The target was a Tat pathway signal sequence domain protein, possibly just one domain of it: MRRAAAFLALFTATSPAFAQDAGPLTVELNAAVEGSDGCTLSFLITNGGEADIGKAVFETVLFDTEGQVERLTLFDFGELPAGRPRVRQFTLSDTTCSGLSRLLVNGVTTCEAPIEGACTEGLRLTSRTDIEIIG

The starting binder was a nanobody, numbered sequentially along its chain: QVQLVESGGGLVQAGGSLRLSCAASGFTIKGSGVRWYRQAPGKEREWVAAISGSGRFTYYADSVKGRFTISRDNAKNTVYLQMNSLKPEDTAVYYCNVDRQVSRSRIGNYWGQGTQVTVSA

All structures and binding effects described here were predicted by computation rather than measured.

Carrying R106N and I107Y, the binder was predicted to bind far more weakly than the starting design, which remained the template. Binder Arg106 had formed a salt bridge with target Asp37, which the neutral asparagine gave up. Binder Tyr107 kept isoleucine's contacts with target Thr73, Phe75, Phe90 and Leu92 and added hydrogen bonds to the backbone of Leu74 and Asp76. Either the lost charge or the bulkier ring could have been responsible.

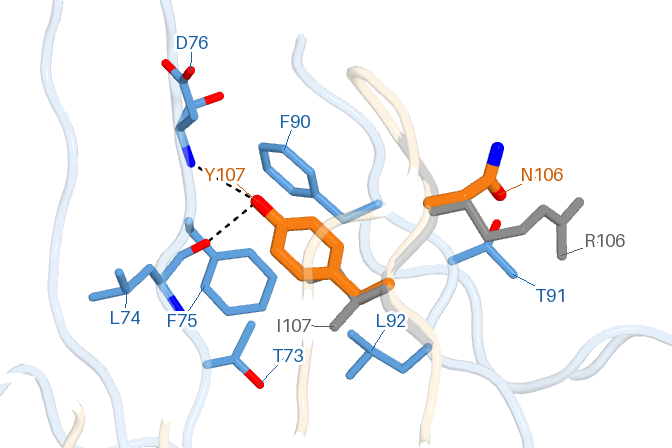
R106N and I107Y near target Phe75, Phe90 and Thr91, with old side chains in gray, new ones in orange and target residues in blue. Here and below, any dashes link polar atoms that lie close in one sampled model; a bond that most other predictions lack is treated as absent in the text.

In the G33F mutant, the modelled association was far weaker than in the template. Binder Gly33 had only grazed target Leu72, and with phenylalanine there, the binder could not be placed reliably. There may have been no room for a side chain.

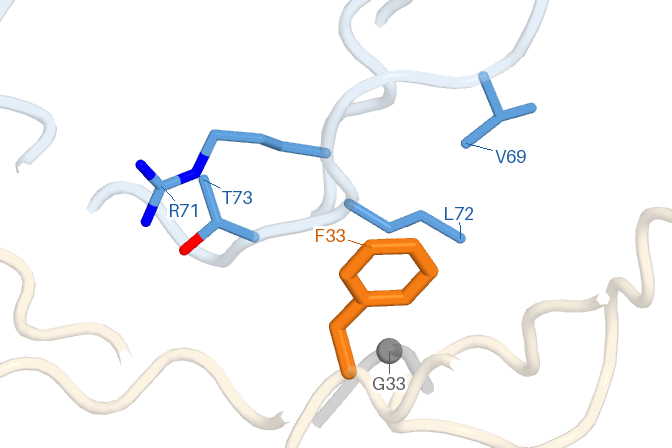
G33F with target Val69, Arg71, Leu72 and Thr73.

As for R35Y, this mutant was predicted to bind much more loosely. Binder Arg35 had lain along target residues Val69 to Leu72 and hydrogen-bonded to the backbone of Glu70. The mutant's placement was uncertain, but a rigid ring plausibly could not mimic arginine's flexible reach.

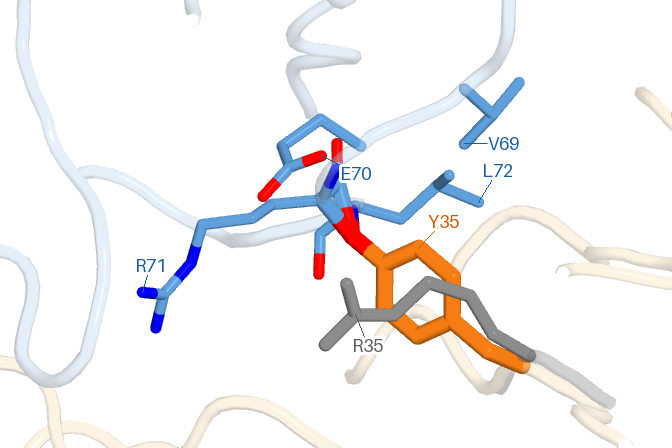
R35Y with target Val69, Glu70, Arg71 and Leu72.

Together, R104T and I107K appeared highly detrimental to predicted binding. Binder Arg104 had made only glancing contacts, whereas Ile107 had nestled against target Phe75, Phe90 and Leu92. Burying a charged lysine there would probably be costly, though no dependable model emerged and neither change was tested alone.

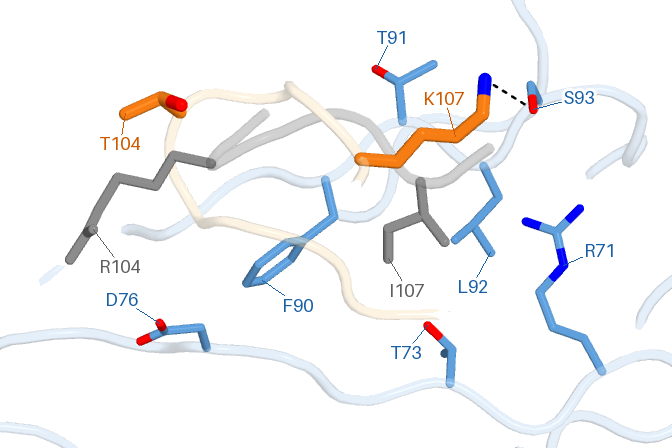
R104T and I107K with target Thr73, Asp76, Phe90 and Leu92.

The mutant with G108D and N109Q was expected to show far stronger binding, and it became the template. Binder Asp108 hydrogen-bonded to target Ser93, replacing glycine's backbone bond to target Arg71. Binder Gln109 still rested against that arginine but lacked asparagine's backbone bond to target Ser93, and binder Ser54 lost its bonds to target Glu59. A negative charge near the arginine may have helped, but the gain belonged to the pair.

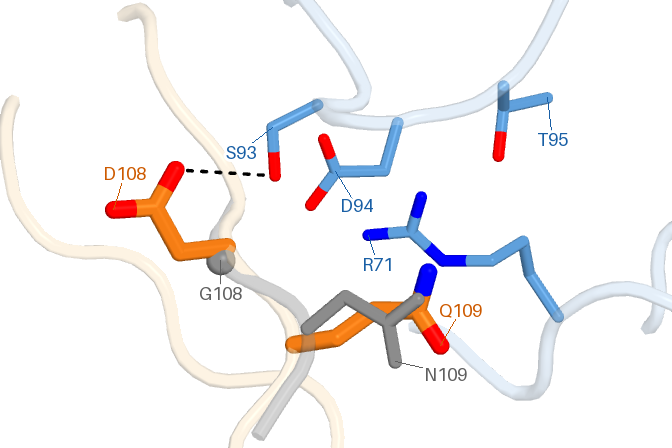
G108D and N109Q with target Arg71, Ser93, Asp94 and Thr95.

For I107M, expected binding was about on par with the template's, so isoleucine stayed. Methionine preserved the backbone hydrogen bonds and the packing against target Phe75, Phe90 and Leu92, though not Thr73, while binder Ser54 regained its bonds to target Glu59. This greasy patch seemed to accept either aliphatic side chain.

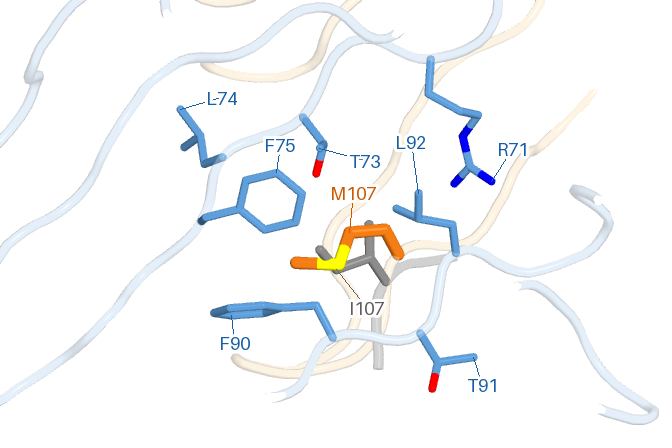
I107M with target Thr73, Phe75, Phe90 and Leu92.

With R35E and F57L, the binder was severely impaired in modelled binding. Of arginine's contacts, binder Glu35 kept only target Leu72, and it could not donate a hydrogen bond to the backbone of target Glu70. Binder Leu57 largely lost phenylalanine's contact with target Asn106, and binder Tyr59 lost its bond to the same residue. Removing a positive charge beside target Arg71 evidently did not compensate.

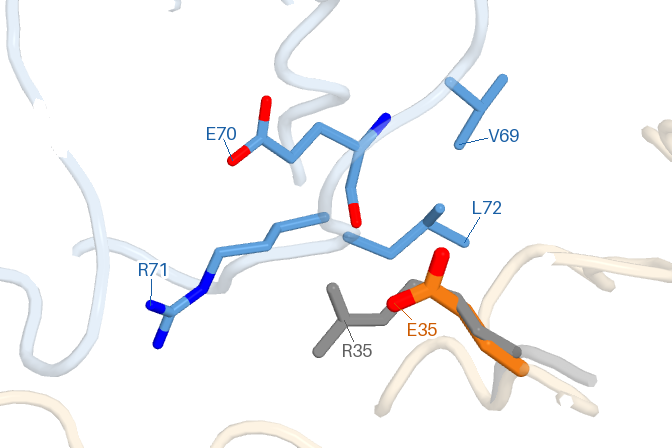
R35E with target Val69, Glu70, Arg71 and Leu72.

In the Y59Q mutant, predicted binding was stronger than in the template, and the change was kept. Binder Tyr59 had leaned on target Val61 and Val69. Glutamine instead lay against target Gln68 and hydrogen-bonded to the backbone of Gly67 and Val69, suggesting that a flexible amide suited this exposed main chain. Binder Ser52 and Ser54 also gained bonds to target Glu59.

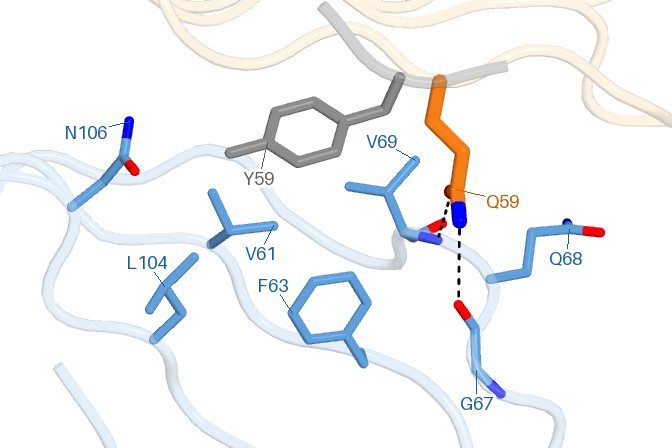
Y59Q with target Val61, Gly67, Gln68 and Val69.

Turning to R35S, the binder was computed to hold the target more loosely. Serine scarcely reached target Val69 and Leu72, forfeiting arginine's packing and its bond to the backbone of target Glu70. Binder Gln59 also lost its contacts with target Gly67 and Gln68. Like the earlier replacements, this suggested that arginine's reach and hydrogen bonding outweighed any repulsion from target Arg71.

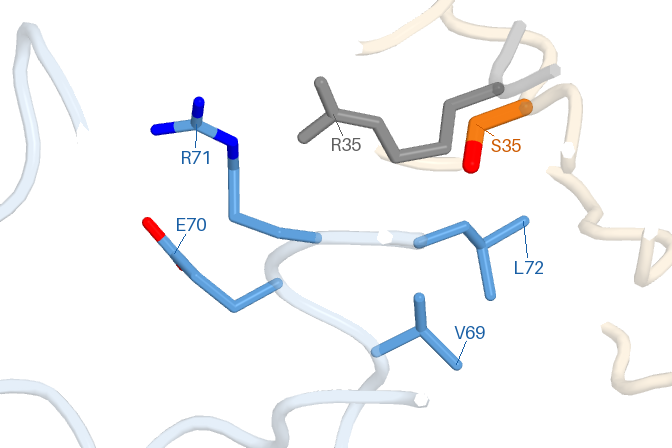
R35S with target Val69, Glu70, Arg71 and Leu72.

The pair I51T and S52G appeared detrimental to computed binding. Binder residue 51 only brushed target Leu72 in either form, while glycine removed the hydrogen bond from binder Ser52 to target Glu59. Binder Gln59 also let go of the target backbone. These losses offered a plausible explanation without singling out either change.

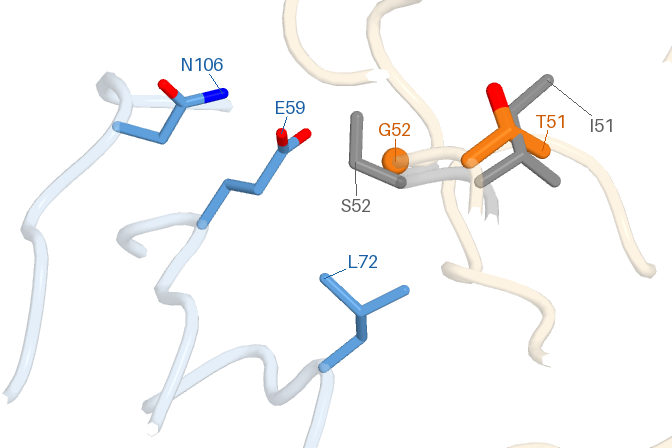
I51T and S52G with target Glu59, Leu72 and Asn106.

The G33S mutant was predicted to show far weaker binding than the template. Serine made fuller contact with target Leu72 than glycine had, but binder Arg56 and Gln59 lost their bonds to the backbone of target Asn106 and Gly67, respectively. Even a small side chain here may have nudged the binder out of position.

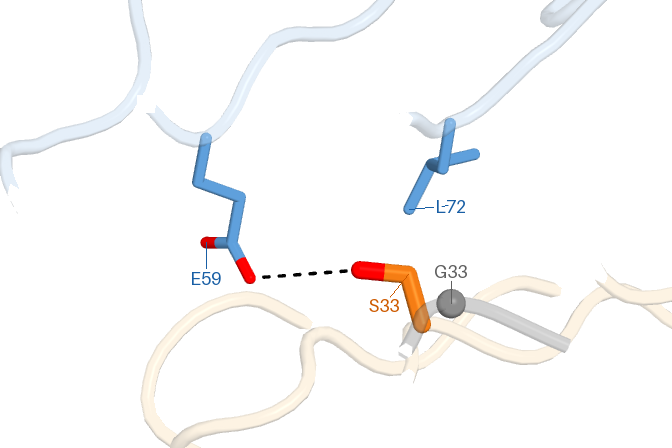
G33S with target Glu59 and Leu72.

For S52T, binding was expected to roughly match the template's, and serine stayed. Threonine exchanged serine's hydrogen bond to target Glu59 for packing against the same residue, apparently an even trade.

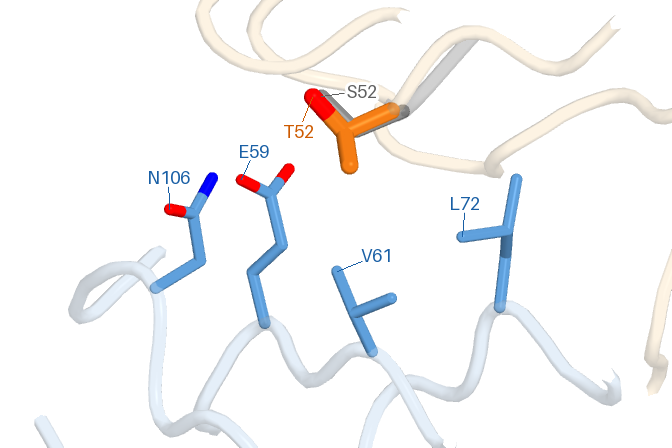
S52T with target Glu59, Val61, Leu72 and Asn106.

Carrying Q59I, the binder was impaired in predicted binding relative to the template. Isoleucine only skimmed target Val69, and its nonpolar side chain could not reproduce glutamine's bonds to the backbone of target Gly67 and Val69. Binder Tyr37 gained bonds to the target backbone nearby, seemingly too little to make up the difference.

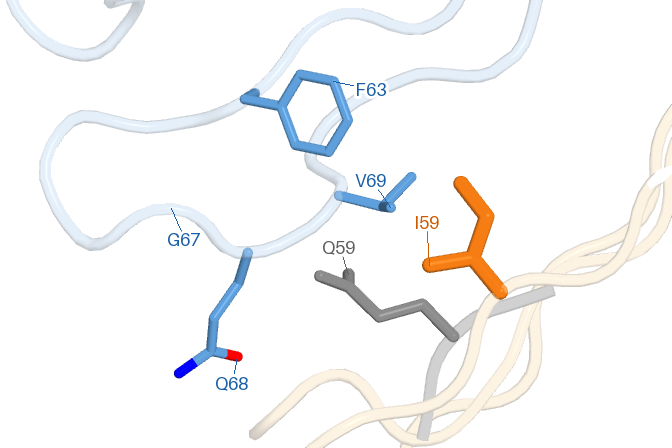
Q59I with target Phe63, Gly67, Gln68 and Val69.

G53P appeared beneficial to modelled binding and entered the template. Binder Gly53 had offered a backbone hydrogen bond to target Glu59, whereas the proline ring settled against target Glu59, Leu72, Thr73 and Leu74. Binder Gly33 also gained a main-chain hydrogen bond with target Leu72. Proline probably filled available space and may have stiffened the CDR2 loop.

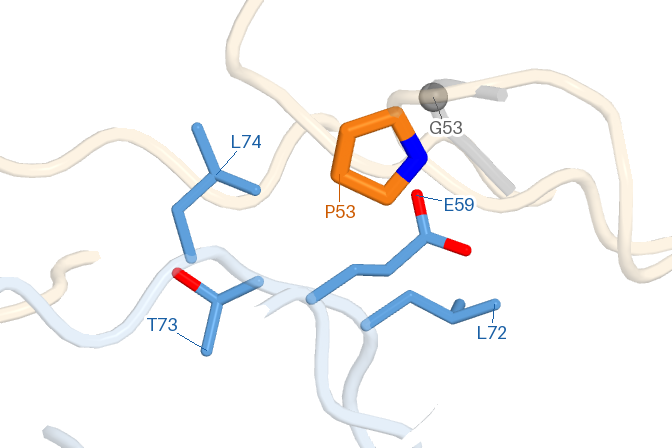
G53P with target Glu59, Leu72, Thr73 and Leu74.

As for S52T on this new template, it was predicted to bind much as the template did and was not adopted. Threonine kept both the hydrogen bond and the packing with target Glu59. It also reached target Leu72, but binder Pro53 and Phe57 lost contact with that residue, perhaps cancelling any gain.

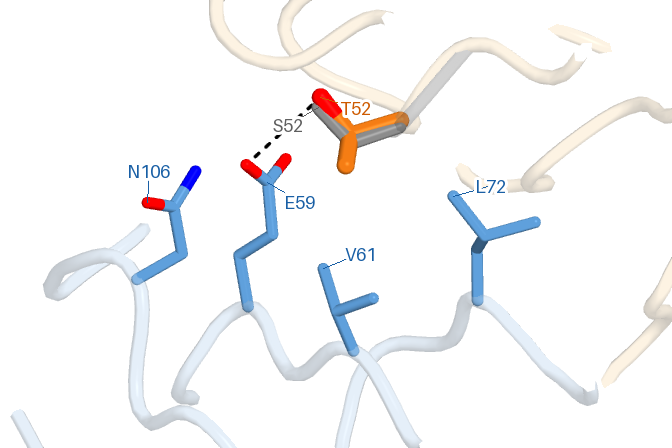
S52T with target Glu59, Val61, Leu72 and Asn106.

P53R appeared strongly detrimental to predicted binding. Arginine made a backbone bond to target Glu59 and touched target Thr109, but abandoned proline's packing. Binder Gly33 lost its bond and Ala50 its packing with target Leu72, and binder Ser52 lost its bond to target Glu59. The site seemed better suited to a compact residue than to a long, charged one.

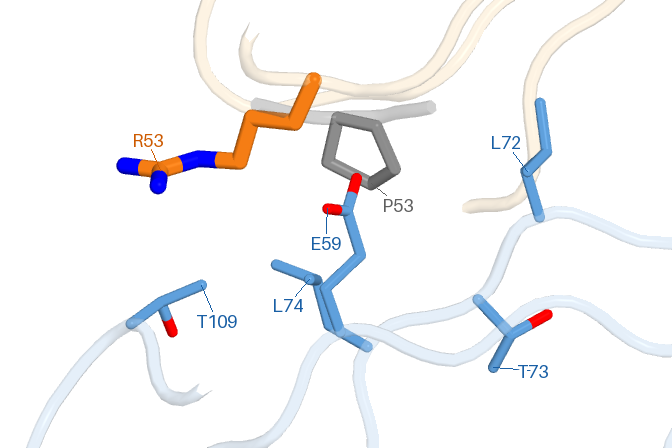
P53R with target Glu59, Leu72, Thr73, Leu74 and Thr109.

The best design carried G53P, Y59Q, G108D and N109Q and was predicted to bind far more strongly than the starting nanobody: QVQLVESGGGLVQAGGSLRLSCAASGFTIKGSGVRWYRQAPGKEREWVAAISPSGRFTQYADSVKGRFTISRDNAKNTVYLQMNSLKPEDTAVYYCNVDRQVSRSRIDQYWGQGTQVTVSA

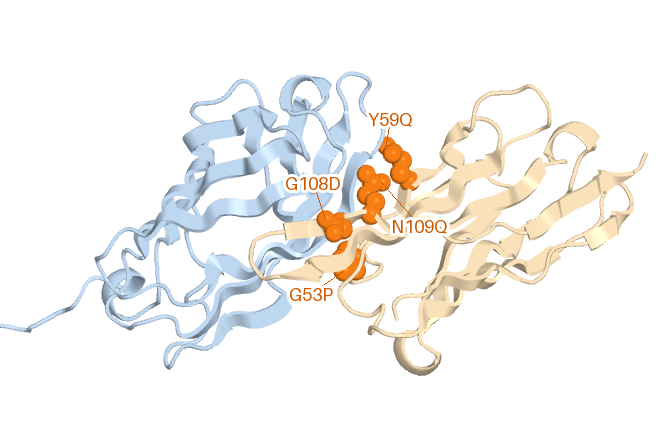
The final complex, with the target in pale blue, the binder in pale orange and the side chains that differ from the start as orange spheres.

Overall, the predictions favored a binder that gripped the target's backbone and covered its hydrophobic patches. Along target Gly67 to Leu74, they preferred a long hydrogen-bond donor at binder position 35 (arginine), a flexible amide at 59 (glutamine), a compact ring at 53 (proline) and no side chain at 33 (glycine). Either serine or threonine at binder position 52 suited target Glu59.

In CDR3, they favored isoleucine or methionine at binder position 107, set against target Phe75, Phe90 and Leu92 with its backbone paired to target Thr91 and Ser93. Binder Asp108 and Gln109 were favored as a pair beside target Ser93 and Arg71. The salt bridge from binder Arg106 to target Asp37 looked worth keeping, though it was never tested alone.

The predictions argued against adding a side chain at binder position 33, replacing Arg35 despite the like charge nearby, or placing arginine at 53 or isoleucine at 59. Tyrosine or lysine at 107 and glycine at 52 were also disfavored, with less certainty because each came with a second change.